The binder covers a patch of β-strands and neighbouring loops on a lipocalin-like domain-containing protein from Niabella. It is a nanobody, with three variable loops called CDR1, CDR2 and CDR3. Every structure and binding effect described here is computed, with nothing measured.

Target: MSIVKHRFSLPQGMIPFLFLCITAGCSKDFFKPYSERIIGRWELYDTNKIGLGSSRIVYSEGSFQFSSDGSFFYTRRSGAQYAGTWRLKKYTVTVTNSEGQQSSEQKHSLLLSATNIEDQQVLAENFDDLNFTGTDRFKAEVSNNFNTVTYKFKRN

Starting binder: QVQLQESGGGLVQAGGSLRLSCAASGSSISLYNFGWYRQAPGKEREQVAGIDRDGKAEYADSVKGRFTISRDNDTVYLQMNSLKPEDTAVYYCAAWLPYDPWASGRERYWGQGTQVTVSS

Residues are numbered sequentially along each chain, without an antibody numbering scheme. At the outset, the binder's CDR3 lies over the target's strand residues Lys89, Tyr91, Thr94, Asp128 and Ser143, while CDR1 and CDR2 meet target loops at Gly53, Asn145 and Phe146. Every replacement is made in the binder, and each mutant is compared with the current lead, initially the starting design.

Problem: True or false: with serine in place of Asn33 and phenylalanine in place of Ile51, the mutant binds less tightly than the current lead.

Solution: True, it is predicted to bind far less tightly. Asn33 in CDR1 hydrogen-bonds to the target's Asn145, while Ile51 in CDR2 only grazes the target's Phe146. The mutant has no reliable pose and is dropped. Serine may be too short for that bond, or phenylalanine too bulky.

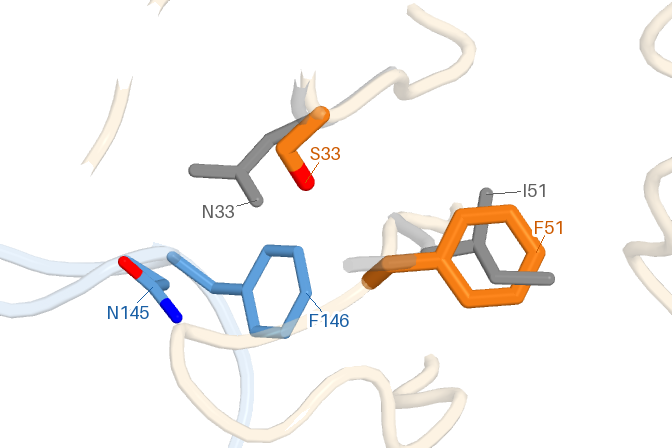
Ser33 and Phe51 are overlaid on the earlier pose near target Asn145 and Phe146, with old side chains gray, new ones orange and target residues blue. Each close-up shows one of several predicted models, with close polar atoms joined by dashes; the text counts only contacts that most of the models share.

Problem: Could tyrosine in place of Gly50 and serine in place of Gly105 cost the binder some of its grip?

Solution: Yes, the predicted grip loosens greatly. Gly50 in CDR2 brushes the target's Leu52 and Phe146, and Gly105 in CDR3 brushes its Thr94. No convincing complex emerges, so the lead stands. A ring may not fit at position 50, though serine could share the blame.

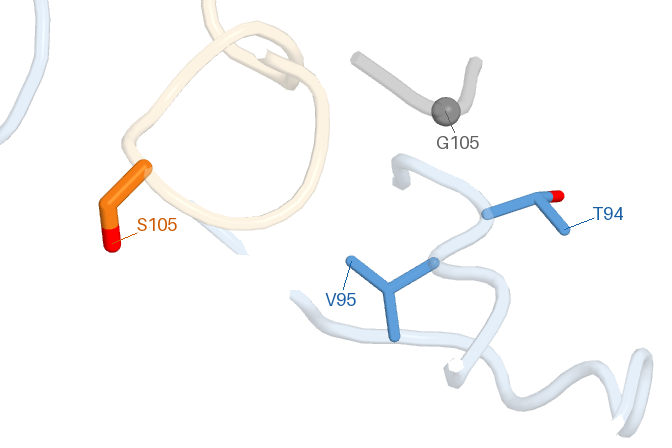
Serine in place of Gly105 is overlaid on the earlier pose near target Thr94 and Val95.

Problem: Tell me whether phenylalanine in place of Arg106 and tyrosine in place of Arg108 leave the nanobody binding the target better or worse.

Solution: Better, by prediction. These CDR3 arginines contribute little contact. In a shifted pose, Phe106 rests against the target's Tyr91 and Val93, and Tyr108 against its Val93 and Val95. Their backbones hydrogen-bond to the target's backbone at Thr92, Thr94 and Thr96, and the binder's Trp110 extends the pairing to Ser98. CDR3 now seems to join the target's sheet as an extra strand, with rings covering nonpolar side chains. Both replacements enter the lead.

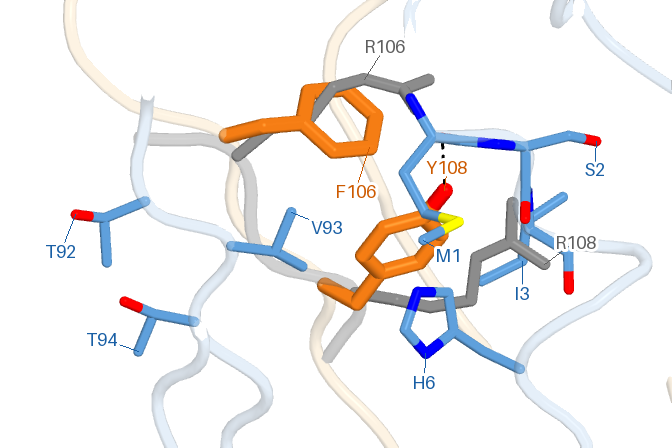
Phe106 and Tyr108 appear near target Thr92, Val93 and Thr94, with the old binder overlaid on the new pose.

Problem: True or false: lysine in place of Tyr99 makes the nanobody a weaker binder.

Solution: True, it is modelled as much weaker. Tyr99 in CDR3 lies against the target's Tyr91 and Asp128, whereas the mutant finds no dependable pose and is set aside. The ring may matter in this particular lead, but the contacts do not explain why a positive charge fails beside an aspartate.

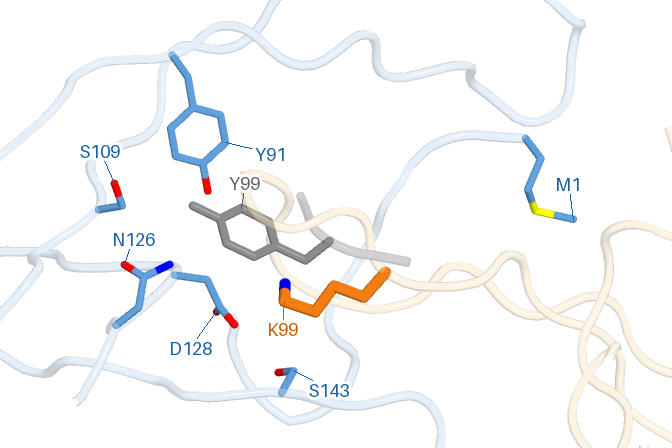
Lysine in place of Tyr99 is shown with target Tyr91, Asn126, Asp128 and Ser143.

Problem: True or false: the mutant with leucine in place of Ser28 and threonine in place of Gly105 binds less tightly than the current lead.

Solution: False; it is expected to bind more tightly. Position 28 in CDR1 has no lasting target contact either way, and Thr105, like the glycine, only skims the target's Thr92. The binder's Trp110 newly meets the target's Phe8. Threonine's liking for strands might help, but the contacts leave the gain largely unexplained. Both replacements are kept.

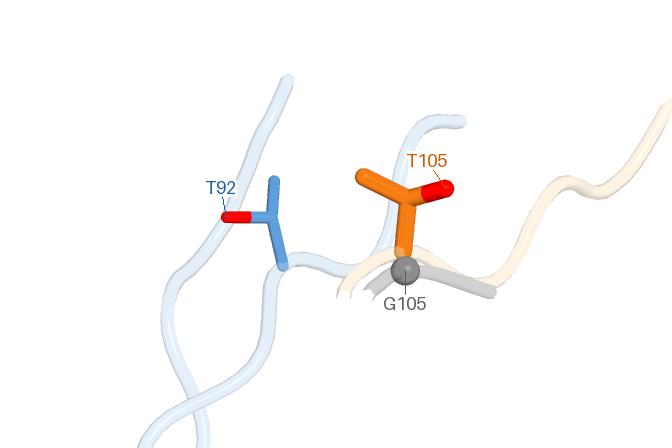
Threonine in place of Gly105 is shown beside target Thr92.

Problem: Could serine in place of Thr105 and aspartate in place of Tyr109 loosen the binder's grip?

Solution: Yes, the computed grip is far looser. Thr105 makes only glancing contact with the target's Thr92, but Tyr109 in CDR3 covers its Thr96. The mutant cannot be placed with confidence and is discarded. Both new residues favor strands less than the old ones, which may unsettle the pairing.

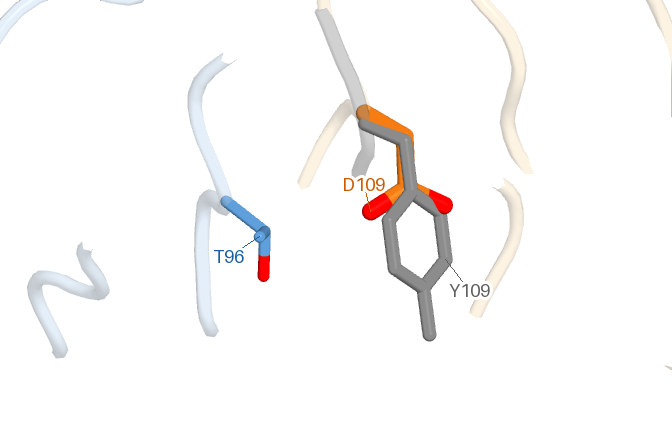
Aspartate in place of Tyr109 is overlaid on the earlier pose near target Thr96.

Problem: Tell me whether the mutant with asparagine in place of Gly50 and histidine in place of Thr105 holds the target better or worse than the current lead does.

Solution: Much worse, in the prediction, and the lead is unchanged. The old residues lightly touch the target, Gly50 at Leu52 and Phe146 and Thr105 at Thr92, and the mutant yields no trustworthy pose. Position 50 may lack room for a side chain, although neither replacement there is tested alone.

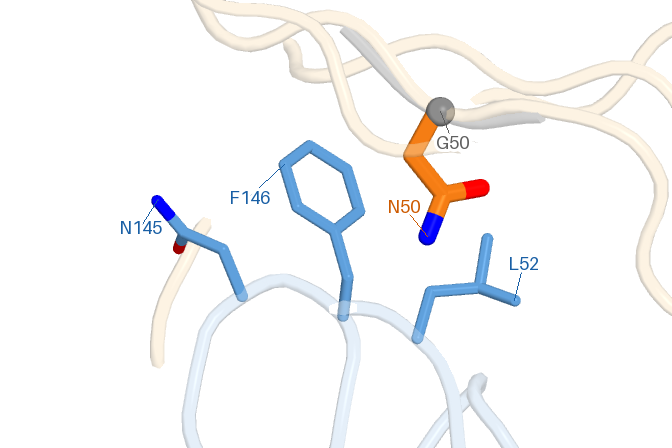
Asparagine in place of Gly50 is overlaid on the earlier pose near target Leu52, Asn145 and Phe146.

Problem: True or false: arginine in place of Tyr108 and glutamine in place of Tyr109 make a weaker binder.

Solution: True, predicted binding is far weaker. Tyr108 nestles among the target's Met1, Ile3, Val93 and Val95 and pairs with its backbone, while Tyr109 covers its Thr96. The pose moves and neither new residue holds a steady contact, suggesting that flexible polar side chains substitute poorly for these rings. The tyrosines stay.

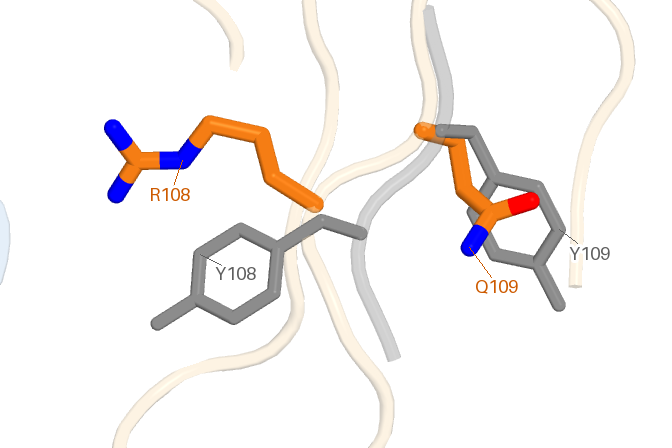
Arg108 and Gln109 are shown with the old binder overlaid on the new pose and no target residue close enough to draw.

Problem: True or false: with isoleucine in place of Pro98 and threonine in place of Ser104, the mutant binds less tightly than the current lead.

Solution: True, it is computed to bind much less tightly. In CDR3, Ile98 remains marginal near the target's Asn145, and Thr104 keeps the backbone bond to its Thr92. Contacts elsewhere are traded: the binder's Trp102 gains the target's Arg87, while its Tyr99 loses packing against the target's Asp128. Proline may help shape the loop, but no clear cause emerges. Neither replacement is kept.

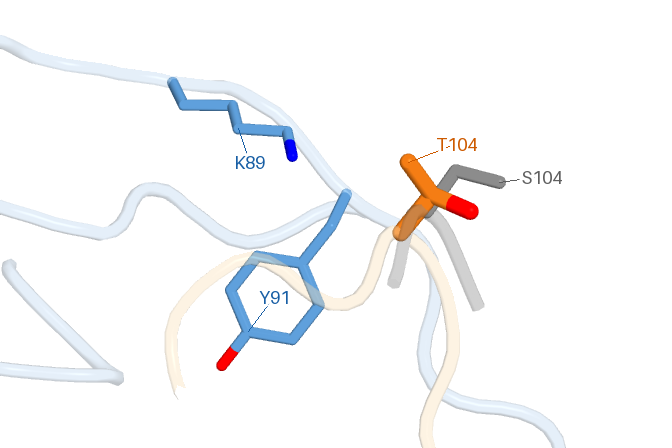
Threonine in place of Ser104 is shown with target Lys89 and Tyr91.

Problem: Could phenylalanine in place of Tyr99 and alanine in place of Tyr108 cost the binder some grip?

Solution: Yes, the modelled grip slackens sharply, with no credible pose. Phenylalanine lacks the hydroxyl with which Tyr99 probably makes its hydrogen bond to the target's Asn126, and alanine is too small to cover the target's Val93 and Val95 as Tyr108 does. Either loss could be responsible, and the lead stands.

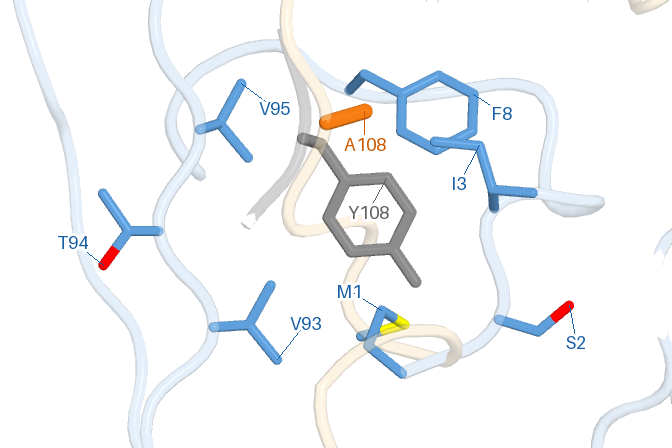
Alanine in place of Tyr108 is overlaid on the earlier pose near target Ile3, Val93 and Val95.

Problem: Tell me whether arginine in place of Phe106 leaves the nanobody binding better or worse than the current lead.

Solution: Better, as computed. The restored arginine preserves phenylalanine's packing against the target's Tyr91 and its backbone bonds to Thr92 and Thr94, and adds a salt bridge to the target's Asp128. Its long stem apparently does the ring's work while its tip supplies a matching charge. A residue nearly idle in the starting pose is useful in this one, and it joins the lead.

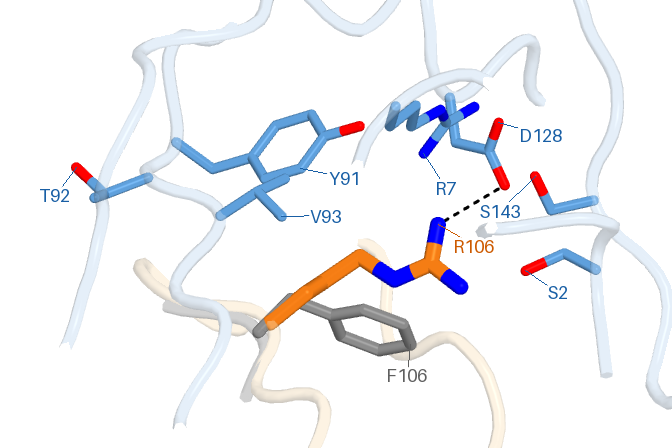
Arginine in place of Phe106 is shown with target Tyr91, Thr92 and Asp128.

Problem: True or false: arginine in place of Tyr108, by itself, weakens the binder.

Solution: True, predicted binding weakens. The backbone bonds to the target's Thr94 and Thr96 survive, but packing against its Met1, Val93 and Val95 disappears. This nonpolar patch seems to prefer a ring to a charge, so Tyr108 remains.

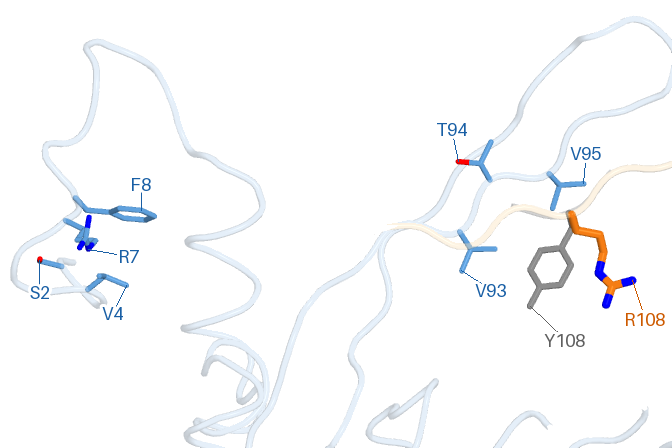
Arginine in place of Tyr108 is shown with target Val93, Thr94 and Val95.

Problem: True or false: the mutant with lysine in place of Tyr99 and aspartate in place of Ser104 binds less tightly than the current lead.

Solution: False; it is predicted to bind more tightly. Where Tyr99 simply leans on the target's Asp128, Lys99 forms a salt bridge with it and hydrogen-bonds to the backbone of the target's Ser143. Asp104 retains the backbone bond to the target's Thr92 and adds a salt bridge to its Lys89. Both are kept. Lys99 fails in an earlier lead, so its value seems to depend on its surroundings, and the credit cannot be divided.

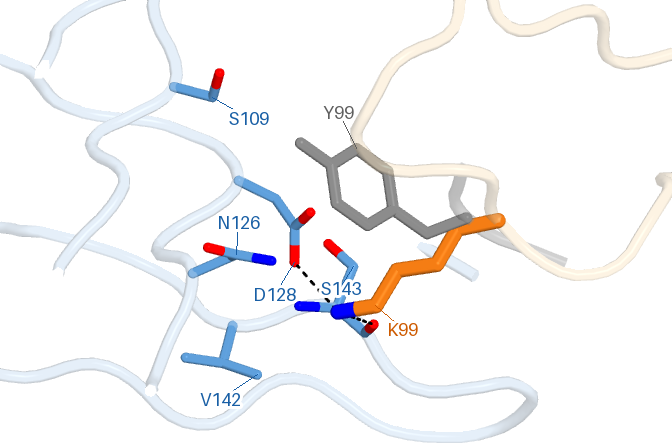
Lysine in place of Tyr99 is shown with target Asn126, Asp128 and Ser143.

Problem: Could leucine in place of Pro101 and proline in place of Ala103 loosen the grip?

Solution: Yes, the expected grip is much looser. Both CDR3 positions are peripheral: Leu101 loses proline's faint contact with the target's Lys89 and Asn126, and Pro103 just grazes its Tyr91. Elsewhere, the binder's Gln47 loses a hydrogen bond to the target's Phe146, and its Arg106 stops packing against the target's Asp128. Moving a rigid proline may reshape the loop. The mutant is dropped.

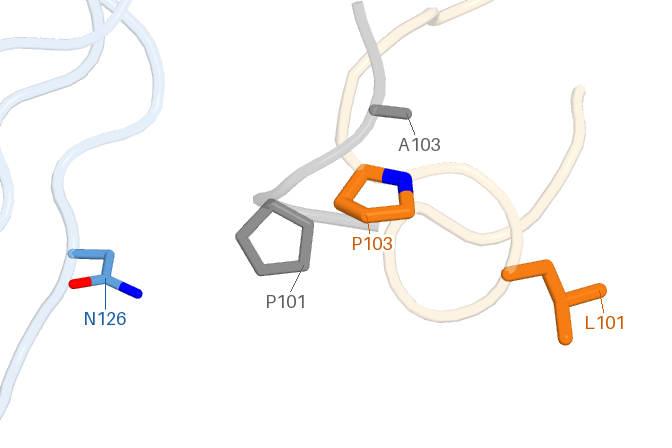
Leucine in place of Pro101 and proline in place of Ala103 are shown with target Asn126.

Problem: Tell me whether histidine in place of Glu58 and histidine in place of Tyr109 leave the nanobody holding the target better or worse.

Solution: Far worse, by prediction. Glu58 in CDR2 sits against the target's Leu52, Gly53 and Phe146, and Tyr109 against its Thr96. No reliable pose remains to show which change matters, and neither is kept.

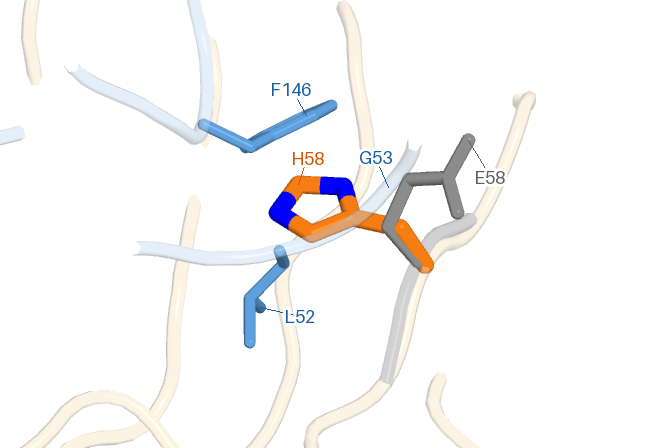
Histidine in place of Glu58 is overlaid on the earlier pose near target Leu52, Gly53 and Phe146.

The best design overall carries Leu28, Lys99, Asp104, Thr105 and Tyr108 as its changes from the start. It has a confidently modelled interface and is predicted to bind far better than the starting binder.

Final binder: QVQLQESGGGLVQAGGSLRLSCAASGSLISLYNFGWYRQAPGKEREQVAGIDRDGKAEYADSVKGRFTISRDNDTVYLQMNSLKPEDTAVYYCAAWLPKDPWADTREYYWGQGTQVTVSS

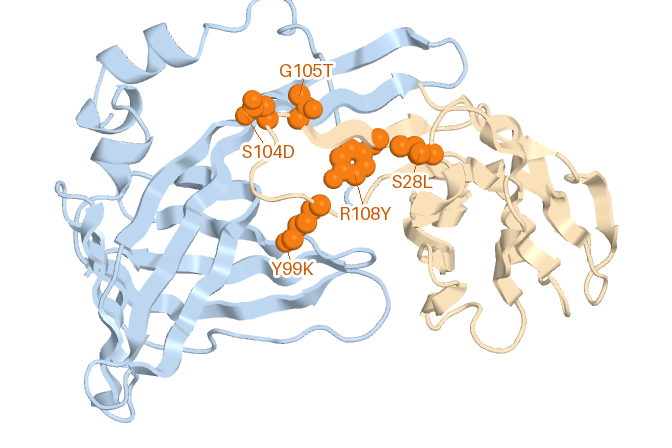
The whole final complex shows the target in pale blue, the binder in pale orange and the changed side chains as orange spheres.

Against this target, the predictions favor a binder whose residues 104, 106, 108 and 110 pair backbone to backbone with the target's stretch from Thr92 to Ser98. They favor tyrosine at binder position 108 over the target's Val93, and arginine at 106 reaching past the target's Tyr91 to Asp128. In that setting, the binder's Lys99 and Asp104 together complement the target's Asp128 and Lys89. The target's loops around Leu52, Asn145 and Phe146 are held by the binder's original Asn33, Gln47, Asp52, Glu58 and Trp96.

The clearest thing to avoid is trading the ring at 108 for arginine. The predictions also discourage adding a side chain at Gly50, replacing Tyr109 with smaller polar residues and disturbing the CDR3 prolines, though these warnings rest only on paired replacements.